# Side-chain preferences of a minibinder against a YCII-related domain-containing protein

This site on a YCII-related domain-containing protein asks a binder to cover exposed leucine, methionine and phenylalanine side chains while accommodating charged groups of both signs beside them. The starting binder is an 85-residue design that approaches it with three helices. All structures and binding effects described here are computed predictions, not measurements.

Target sequence: MRALLARFLMKYLMFYELAADGLSKAQANFPAHQARLVEFHKAGTLLMAGPYGAPPIGAIGIFTSRAAAEAFVAGDPFVINGVVGKYSIHDWSEALAP

Starting binder sequence: SNHHHHEFDDEDIILLSRVYRSAKQQAKIIGGGNPKLFRQLKQMMKIIKKAIKLIKKLLKGDEEKQEEIEELIEELERILEEILQ

Co-folded model of the target and the binder:
Amino acid sequence: MRALLARFLMKYLMFYELAADGLSKAQANFPAHQARLVEFHKAGTLLMAGPYGAPPIGAIGIFTSRAAAEAFVAGDPFVINGVVGKYSIHDWSEALAP
Amino acid sequence: SNHHHHEFDDEDIILLSRVYRSAKQQAKIIGGGNPKLFRQLKQMMKIIKKAIKLIKKLLKGDEEKQEEIEELIEELERILEEILQ
Repeated sequence: MRALLARFLMKYLMFYELAADGLSKAQANFPAHQARLVEFHKAGTLLMAGPYGAPPIGAIGIFTSRAAAEAFVAGDPFVINGVVGKYSIHDWSEALAP
Repeated sequence: SNHHHHEFDDEDIILLSRVYRSAKQQAKIIGGGNPKLFRQLKQMMKIIKKAIKLIKKLLKGDEEKQEEIEELIEELERILEEILQ
């Protein structure tokens, strides 16, 4: 019981860091990036996402599986077209949920 | 069935409650976008609610609830395995 419950509570935190010239490319790539966010969100694999910094210096996303986070990154126009310079994915234990 | 009973305690209630809230949040997010997962999450929430109620009775001394709780947990585990693959 407890092991399966703990696996269900495990989430995966994705970090993006913008490339040095990433903001100059963001506008052109944003519609396709936004559509991908909505797709994964509606599928239930992406729970929350948003940029950090003002102006933006990166973004985070919270995923229900490592596979979903990796798939999102692999096909993300922001990664493919150089808006994002670096990413990482971390285990994130959900201790408190809304 | 099992050959020795699982000893349920308050930690089980805490963990089941966290999963209930997480499942509820995920169900709200997906809505109609993933009908199979939505149904599985709603089934989990029903099972968890019943299990918590019965575990609380068990912990107050109602030992006859043990078998019903174990049946609910087996059903919950089957759904979790399908979701988590």

A helix near the target's N terminus presents Arg2, Leu4, Leu5, Phe8 and Leu9. The binder's first helix runs along it and on toward target His41, Gly44 and Leu47, while the second meets target Phe8 and the third lies against target Met1, Leu4 and Phe8. Each variant is made from and compared with the best design so far, called the parent, and its mutations are kept only if it ranks higher.

1. L15M+V19M is computed to be unfavorable. The methionines reach the same target residues as before, Arg2 and Leu5 from position 15 and Leu5, Phe8 and Leu9 from position 19, but binder Ser22 loses its hydrogen bond to target Glu94. Flexible chains may fit here less well than branched ones.

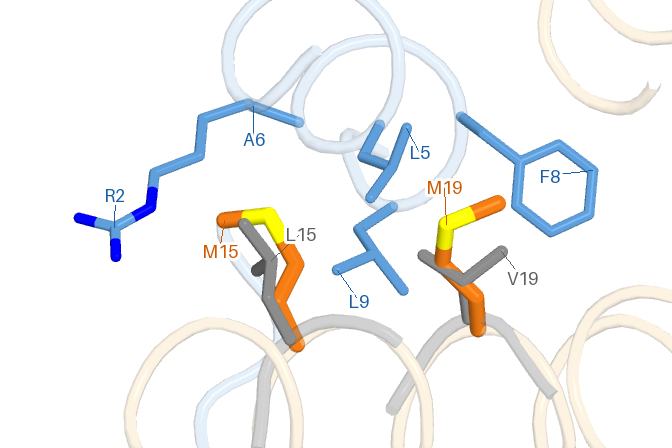
L15M+V19M beside target Arg2, Leu5, Phe8 and Leu9, with old side chains in gray, new ones in orange and target residues in blue. Here and below, any dashes link polar atoms that lie close in one sampled model; the text goes by what most predictions agree on, which may be fewer bonds.

2. L15R+A23I ranks lower than the parent. Binder Arg15 gives up the contact with target Leu5 and brings a positive charge close to target Arg2, which loses its salt bridge to binder Glu11. Binder Ile23 still meets target Phe8, but binder Leu41 no longer does. Charge repulsion is a plausible cause, though either mutation could contribute.

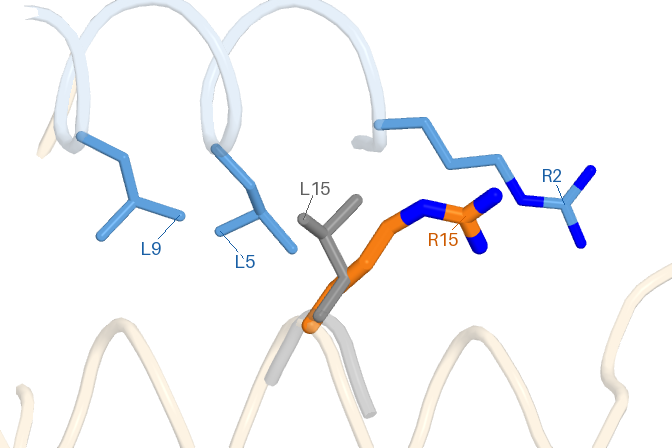
L15R with target Arg2, Leu5 and Leu9.

3. E11Y+I73L is predicted to be neutral. Binder Tyr11 rests against target Arg2 in place of a salt bridge. Binder Leu73 only grazes target Met1, which the isoleucine covered, and binder Leu76 takes up that contact. These exchanges appear to balance.

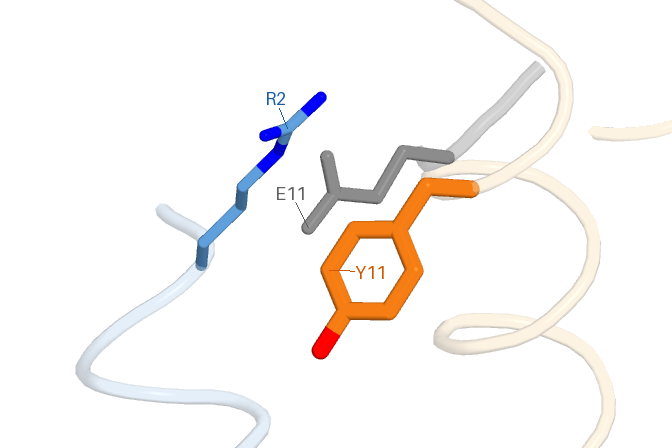
E11Y next to target Arg2.

4. R18I leaves the ranking essentially unchanged. Isoleucine cannot make the arginine's hydrogen bond to the backbone of target Glu94, but it stays against target Leu9 and adds target Ala95. Nonpolar contact seems an adequate substitute.

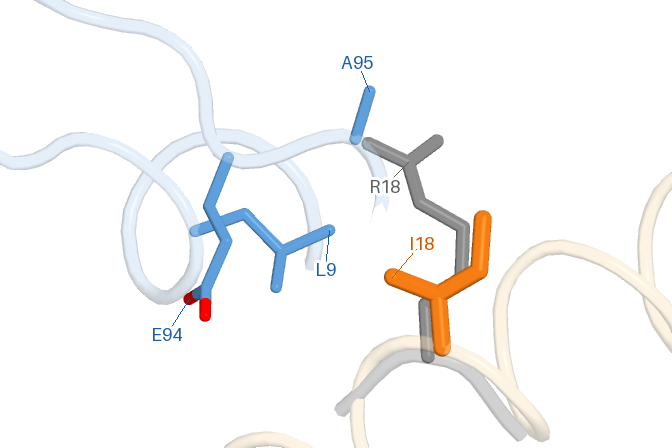
R18I with target Leu9, Glu94 and Ala95.

5. L16M+R18K is expected to have little effect on affinity. Binder residue 16 shifts from target Leu5 to Met1, and binder Lys18 keeps target Leu9 without the backbone hydrogen bond, which again looks dispensable. Binder Ile83 replaces Leu84 against target Phe8.

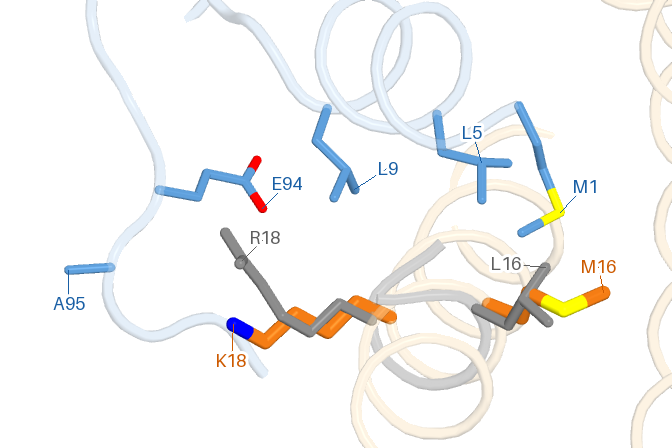
L16M+R18K among target Met1, Leu5, Leu9 and Glu94.

6. S22E+I73L is a predicted gain and becomes the parent. Binder Ser22 had a hydrogen bond to target Glu94, whereas the longer Glu22 lies across target Phe8 and Leu9 and forms a salt bridge with target Lys11. This apparently outweighs the like charge of nearby Glu94. Target Met1 again passes from binder residue 73 to Leu76. Because I73L also appears in a neutral variant, S22E is the likelier source of the gain, although it is not tested alone.

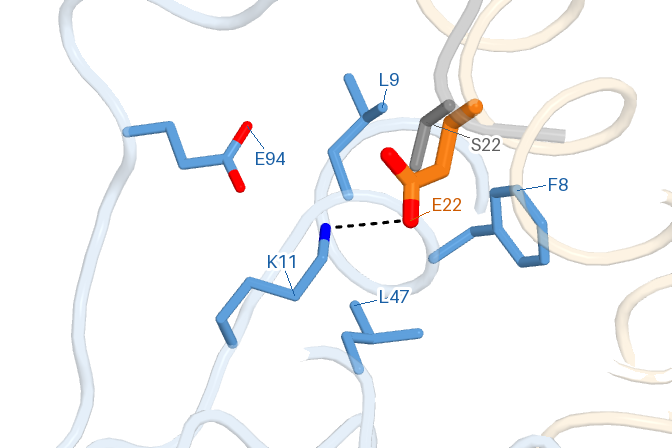
S22E with target Phe8, Leu9, Lys11 and Glu94.

7. E81T is computed to be neutral. The shorter threonine largely withdraws from target Leu4, and binder Leu76 loses touch with target Met1. Neither contact seems to contribute much in this parent.

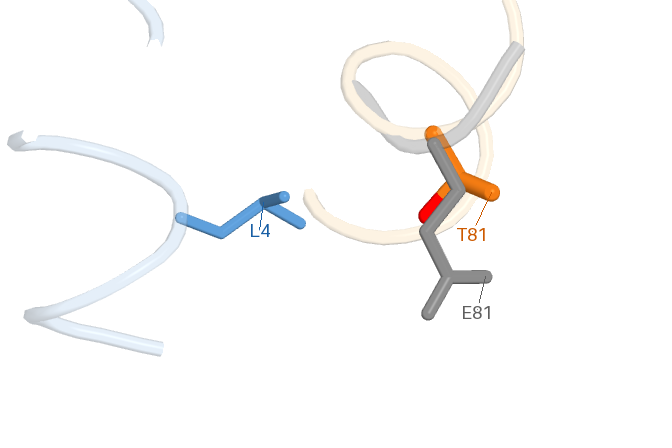
E81T beside target Leu4.

8. D9A ranks level with the parent. Alanine removes the salt bridge from this binder loop to target Arg2, and the one from binder Glu11 goes too. Such ion pairs may be worth little because water competes for the charges.

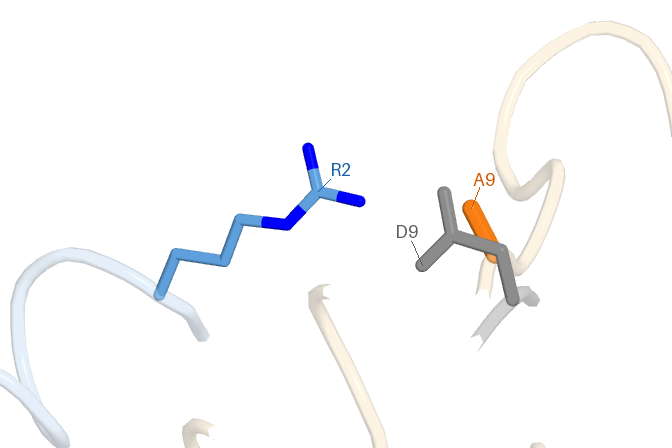
D9A near target Arg2.

9. I30Q+G33D is predicted to be deleterious. Binder Ile30 sits against target Gly44, but Gln30 only skims it and neighboring His41 and Lys42. Binder Asp33, like the glycine, scarcely reaches target Lys42 and gains no salt bridge. Binder Leu16 and Asn34 also lose packing with target Leu5 and Ala43, respectively, so poorer surface coverage may explain the result.

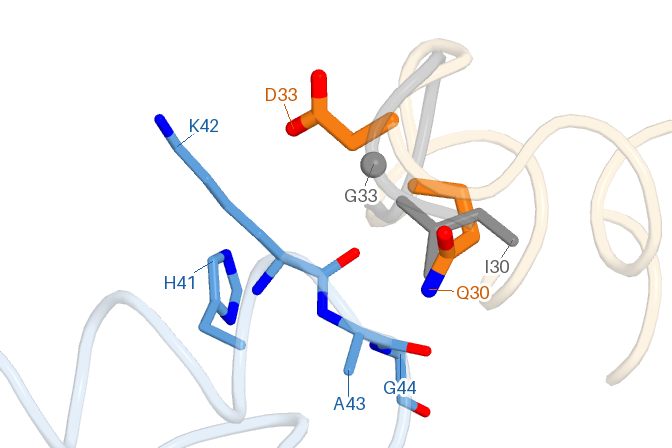
I30Q+G33D along target His41, Lys42, Ala43 and Gly44.

10. D9I+R18A gives a predicted loss. As with D9A, the salt bridges from binder positions 9 and 11 to target Arg2 disappear, while binder Ala18 still touches target Leu9. Since D9A is neutral and position 18 accepts isoleucine or lysine, alanine may cover Leu9 too thinly, but a cost from the loop isoleucine cannot be excluded.

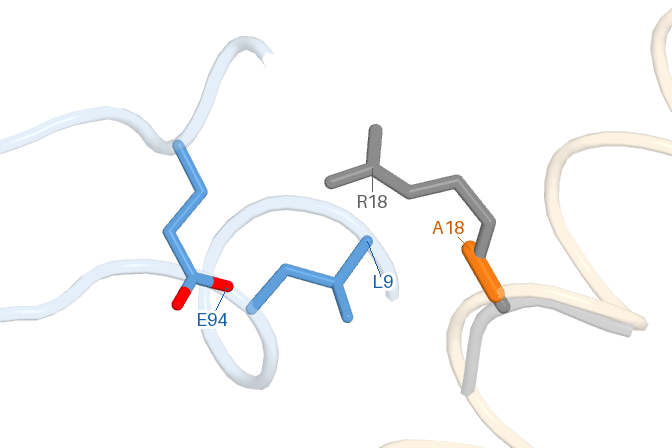
R18A with target Leu9 and Glu94.

11. Q25W+I30V is expected to enhance affinity, and both mutations are carried forward. Binder Gln25 had only a glancing contact with target Pro98, whereas Trp25 lies on the target strand residues Leu47 and Met48. Binder Val30 preserves the contact with target Gly44, and binder Gln26 now meets target Phe8. Burial of more nonpolar surface by the broad indole ring is the probable reason, though the mutations are not separated.

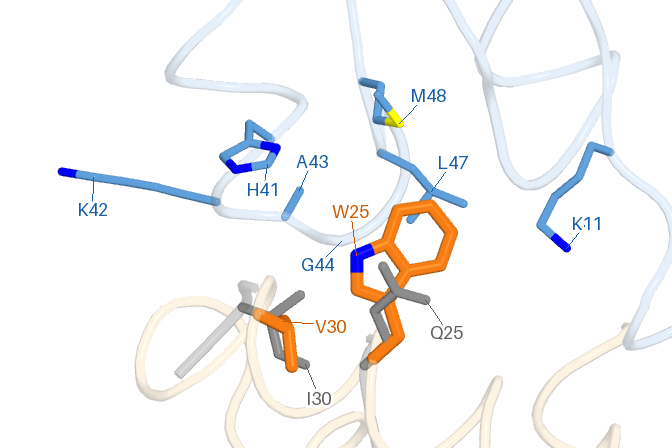
Q25W+I30V with target His41, Gly44, Leu47 and Met48.

12. E22Q produces no appreciable predicted change. Glutamine covers target Phe8 and Leu9 as glutamate does, trades the salt bridge with target Lys11 for a hydrogen bond, and removes the like charge beside target Glu94. Reach and a polar tip may matter more here than charge.

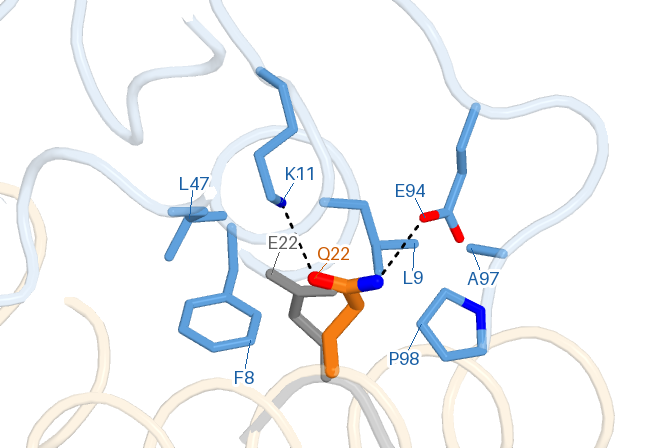
E22Q amid target Phe8, Leu9, Lys11 and Glu94.

13. V30A is expected to reduce affinity. Alanine falls short of target Gly44 and merely brushes target Lys42. Glycine offers no side chain, so the binder presumably has to supply the bulk that closes this gap.

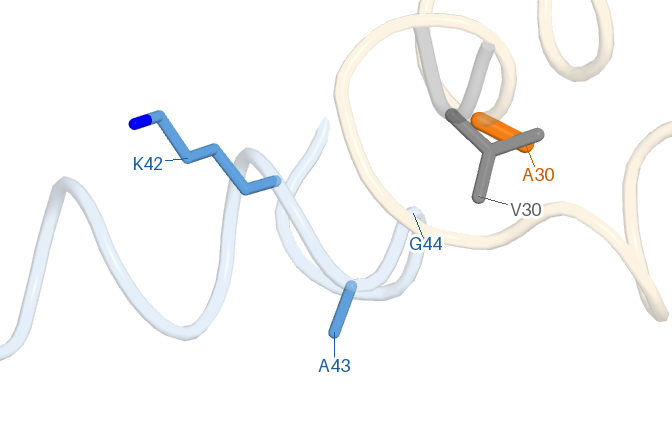
V30A opposite target Lys42, Ala43 and Gly44.

14. V19L+I29Q ranks far lower. Binder Leu19 retains target Leu5 and Phe8 but loses Leu9, and binder Ala23 parts from Phe8. Binder Gln29 stays against target His41 and Leu47, now with a polar amide in place of hydrocarbon. Crowding at position 19 and the cost of burying that amide are both possible causes.

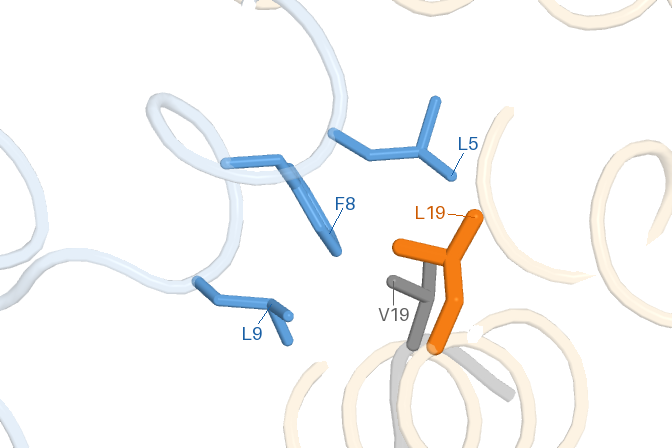
V19L with target Leu5, Phe8 and Leu9.

15. L41R+L80F is computed to be strongly unfavorable. Binder Arg41 still meets target Phe8, and binder Phe80 still meets target Leu4, Leu5 and Phe8. However, binder Ala23 and Gln26 lose target Phe8, and binder Val30 loses target Gly44. Added charge and bulk around the target's aromatic ring may displace the binder's first helix.

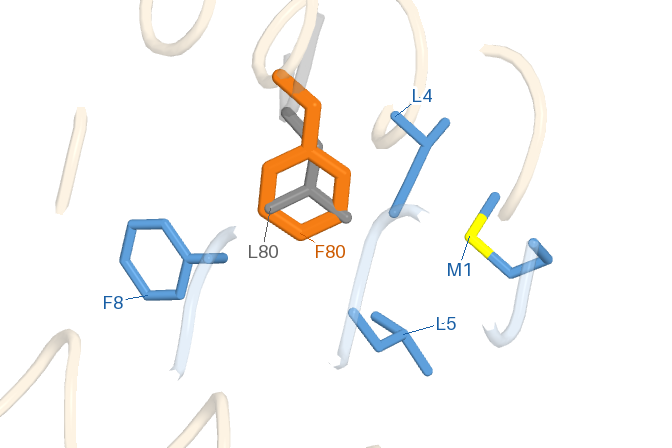
L80F beside target Met1, Leu4, Leu5 and Phe8.

16. E22L+L37G is a predicted loss. Binder Leu22 touches target Phe8, Leu9 and Lys11 but offers the lysine no polar partner. Binder Gly37 gives up a faint contact with target Ala43 and Gly44, and that region also loses the packing of binder Val30 and the hydrogen bond from binder Asn34. Glycine may loosen the second helix, adding to any cost at position 22.

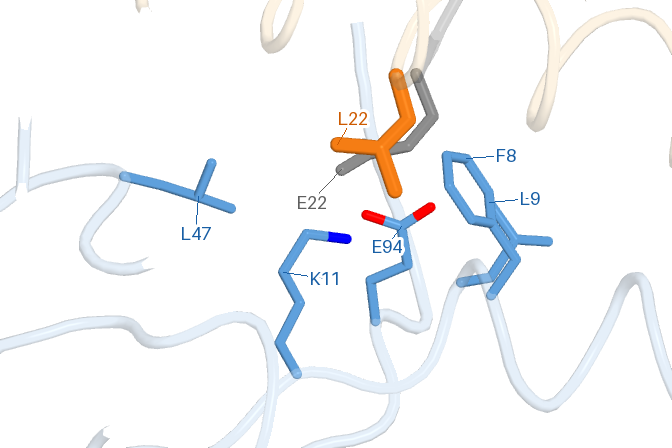
E22L with target Phe8, Leu9, Lys11 and Glu94.

17. V30H+L37T is predicted to be highly deleterious. Binder His30 remains against target Gly44, binder Thr37 has no persistent target contact, and binder Asn34 loses its hydrogen bond to the backbone of target Ala43. A polar ring may suit this spot poorly, but the contacts do not explain the size of the loss.

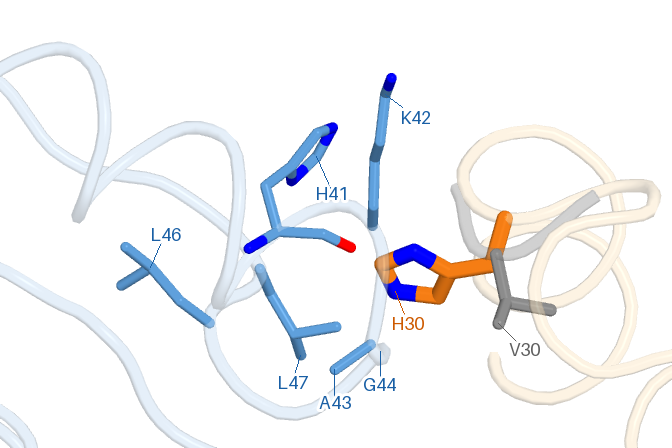
V30H near target His41, Ala43, Gly44 and Leu47.

18. Q26R is predicted to be beneficial and is retained. Arginine keeps the glutamine's contacts with target Phe8 and Leu47, extends to target Thr64 and donates a hydrogen bond to the Phe8 backbone. Among smaller rearrangements, binder Arg18 trades its hydrogen bond to the backbone of target Glu94 for a salt bridge with that residue. The added reach and bonding appear to outweigh the nearby positive charge of target Lys11.

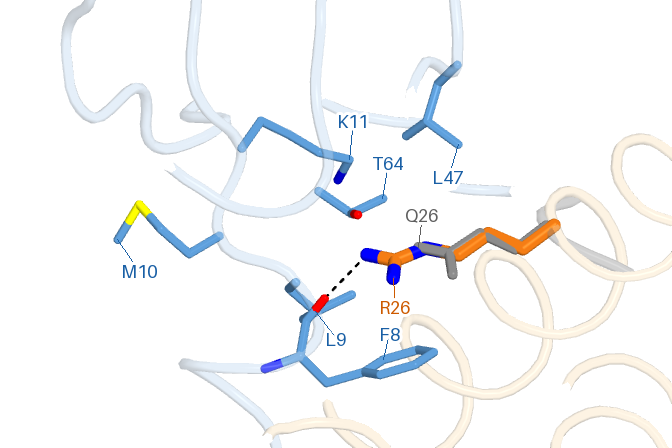
Q26R with target Phe8, Lys11, Leu47 and Thr64.

19. V19Y+R26L gives a large predicted loss. The complex cannot be modelled reliably, so the new contacts are unknown. Leucine cannot reproduce the hydrogen bond from binder Arg26 to target Phe8, and tyrosine may be too large for the space that binder Val19 fills among target Leu5, Phe8 and Leu9.

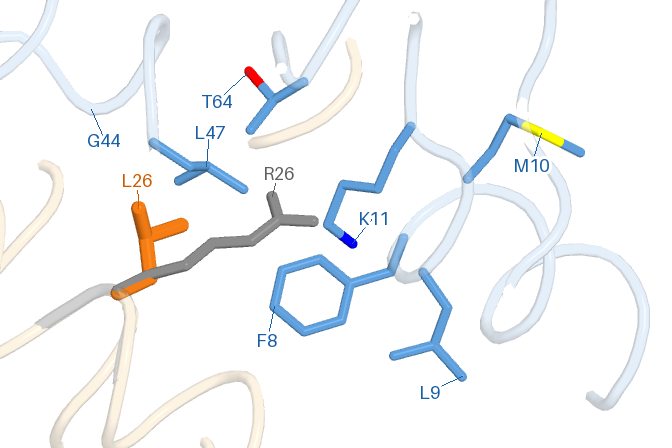
R26L with target Phe8, Lys11, Leu47 and Thr64.

The best design is variant 18, which carries S22E+Q25W+Q26R+I30V+I73L. It ranks far higher than the starting binder, and its interface is predicted with confidence.

Final binder sequence: SNHHHHEFDDEDIILLSRVYREAKWRAKIVGGGNPKLFRQLKQMMKIIKKAIKLIKKLLKGDEEKQEEIEELLEELERILEEILQ

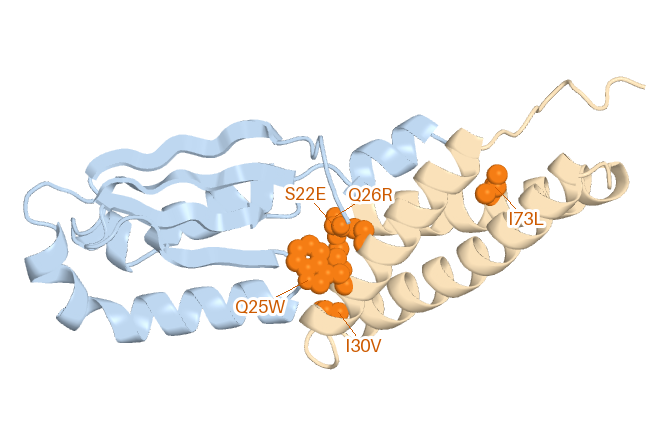
The final complex, with the target in pale blue, the binder in pale orange and side chains that differ from the start as orange spheres.

For this target, the predictions favor an aliphatic core, with binder Leu15, Val19, Leu41, Met44 and Leu80 surrounding target Leu4, Leu5, Phe8 and Leu9. They also favor extending the interface along the binder's first helix. Position 22 suits glutamate or glutamine, which cross nonpolar surface to reach target Lys11, and position 26 suits an arginine that bonds to the target backbone. Tryptophan at position 25, over target Leu47 and Met48, is favored together with a branched nonpolar residue at position 30, against target Gly44. Binder positions 9, 11 and 81 appear more tolerant, as does 18 if its side chain remains sizable.

The predictions disfavor shrinking binder position 30 to alanine. On the less direct evidence of paired mutations, they also argue against side chains larger than valine at 19, positive charge at 15 or 41, polar residues at 29 or 30, an aromatic ring at 80, and glycine or threonine at 37.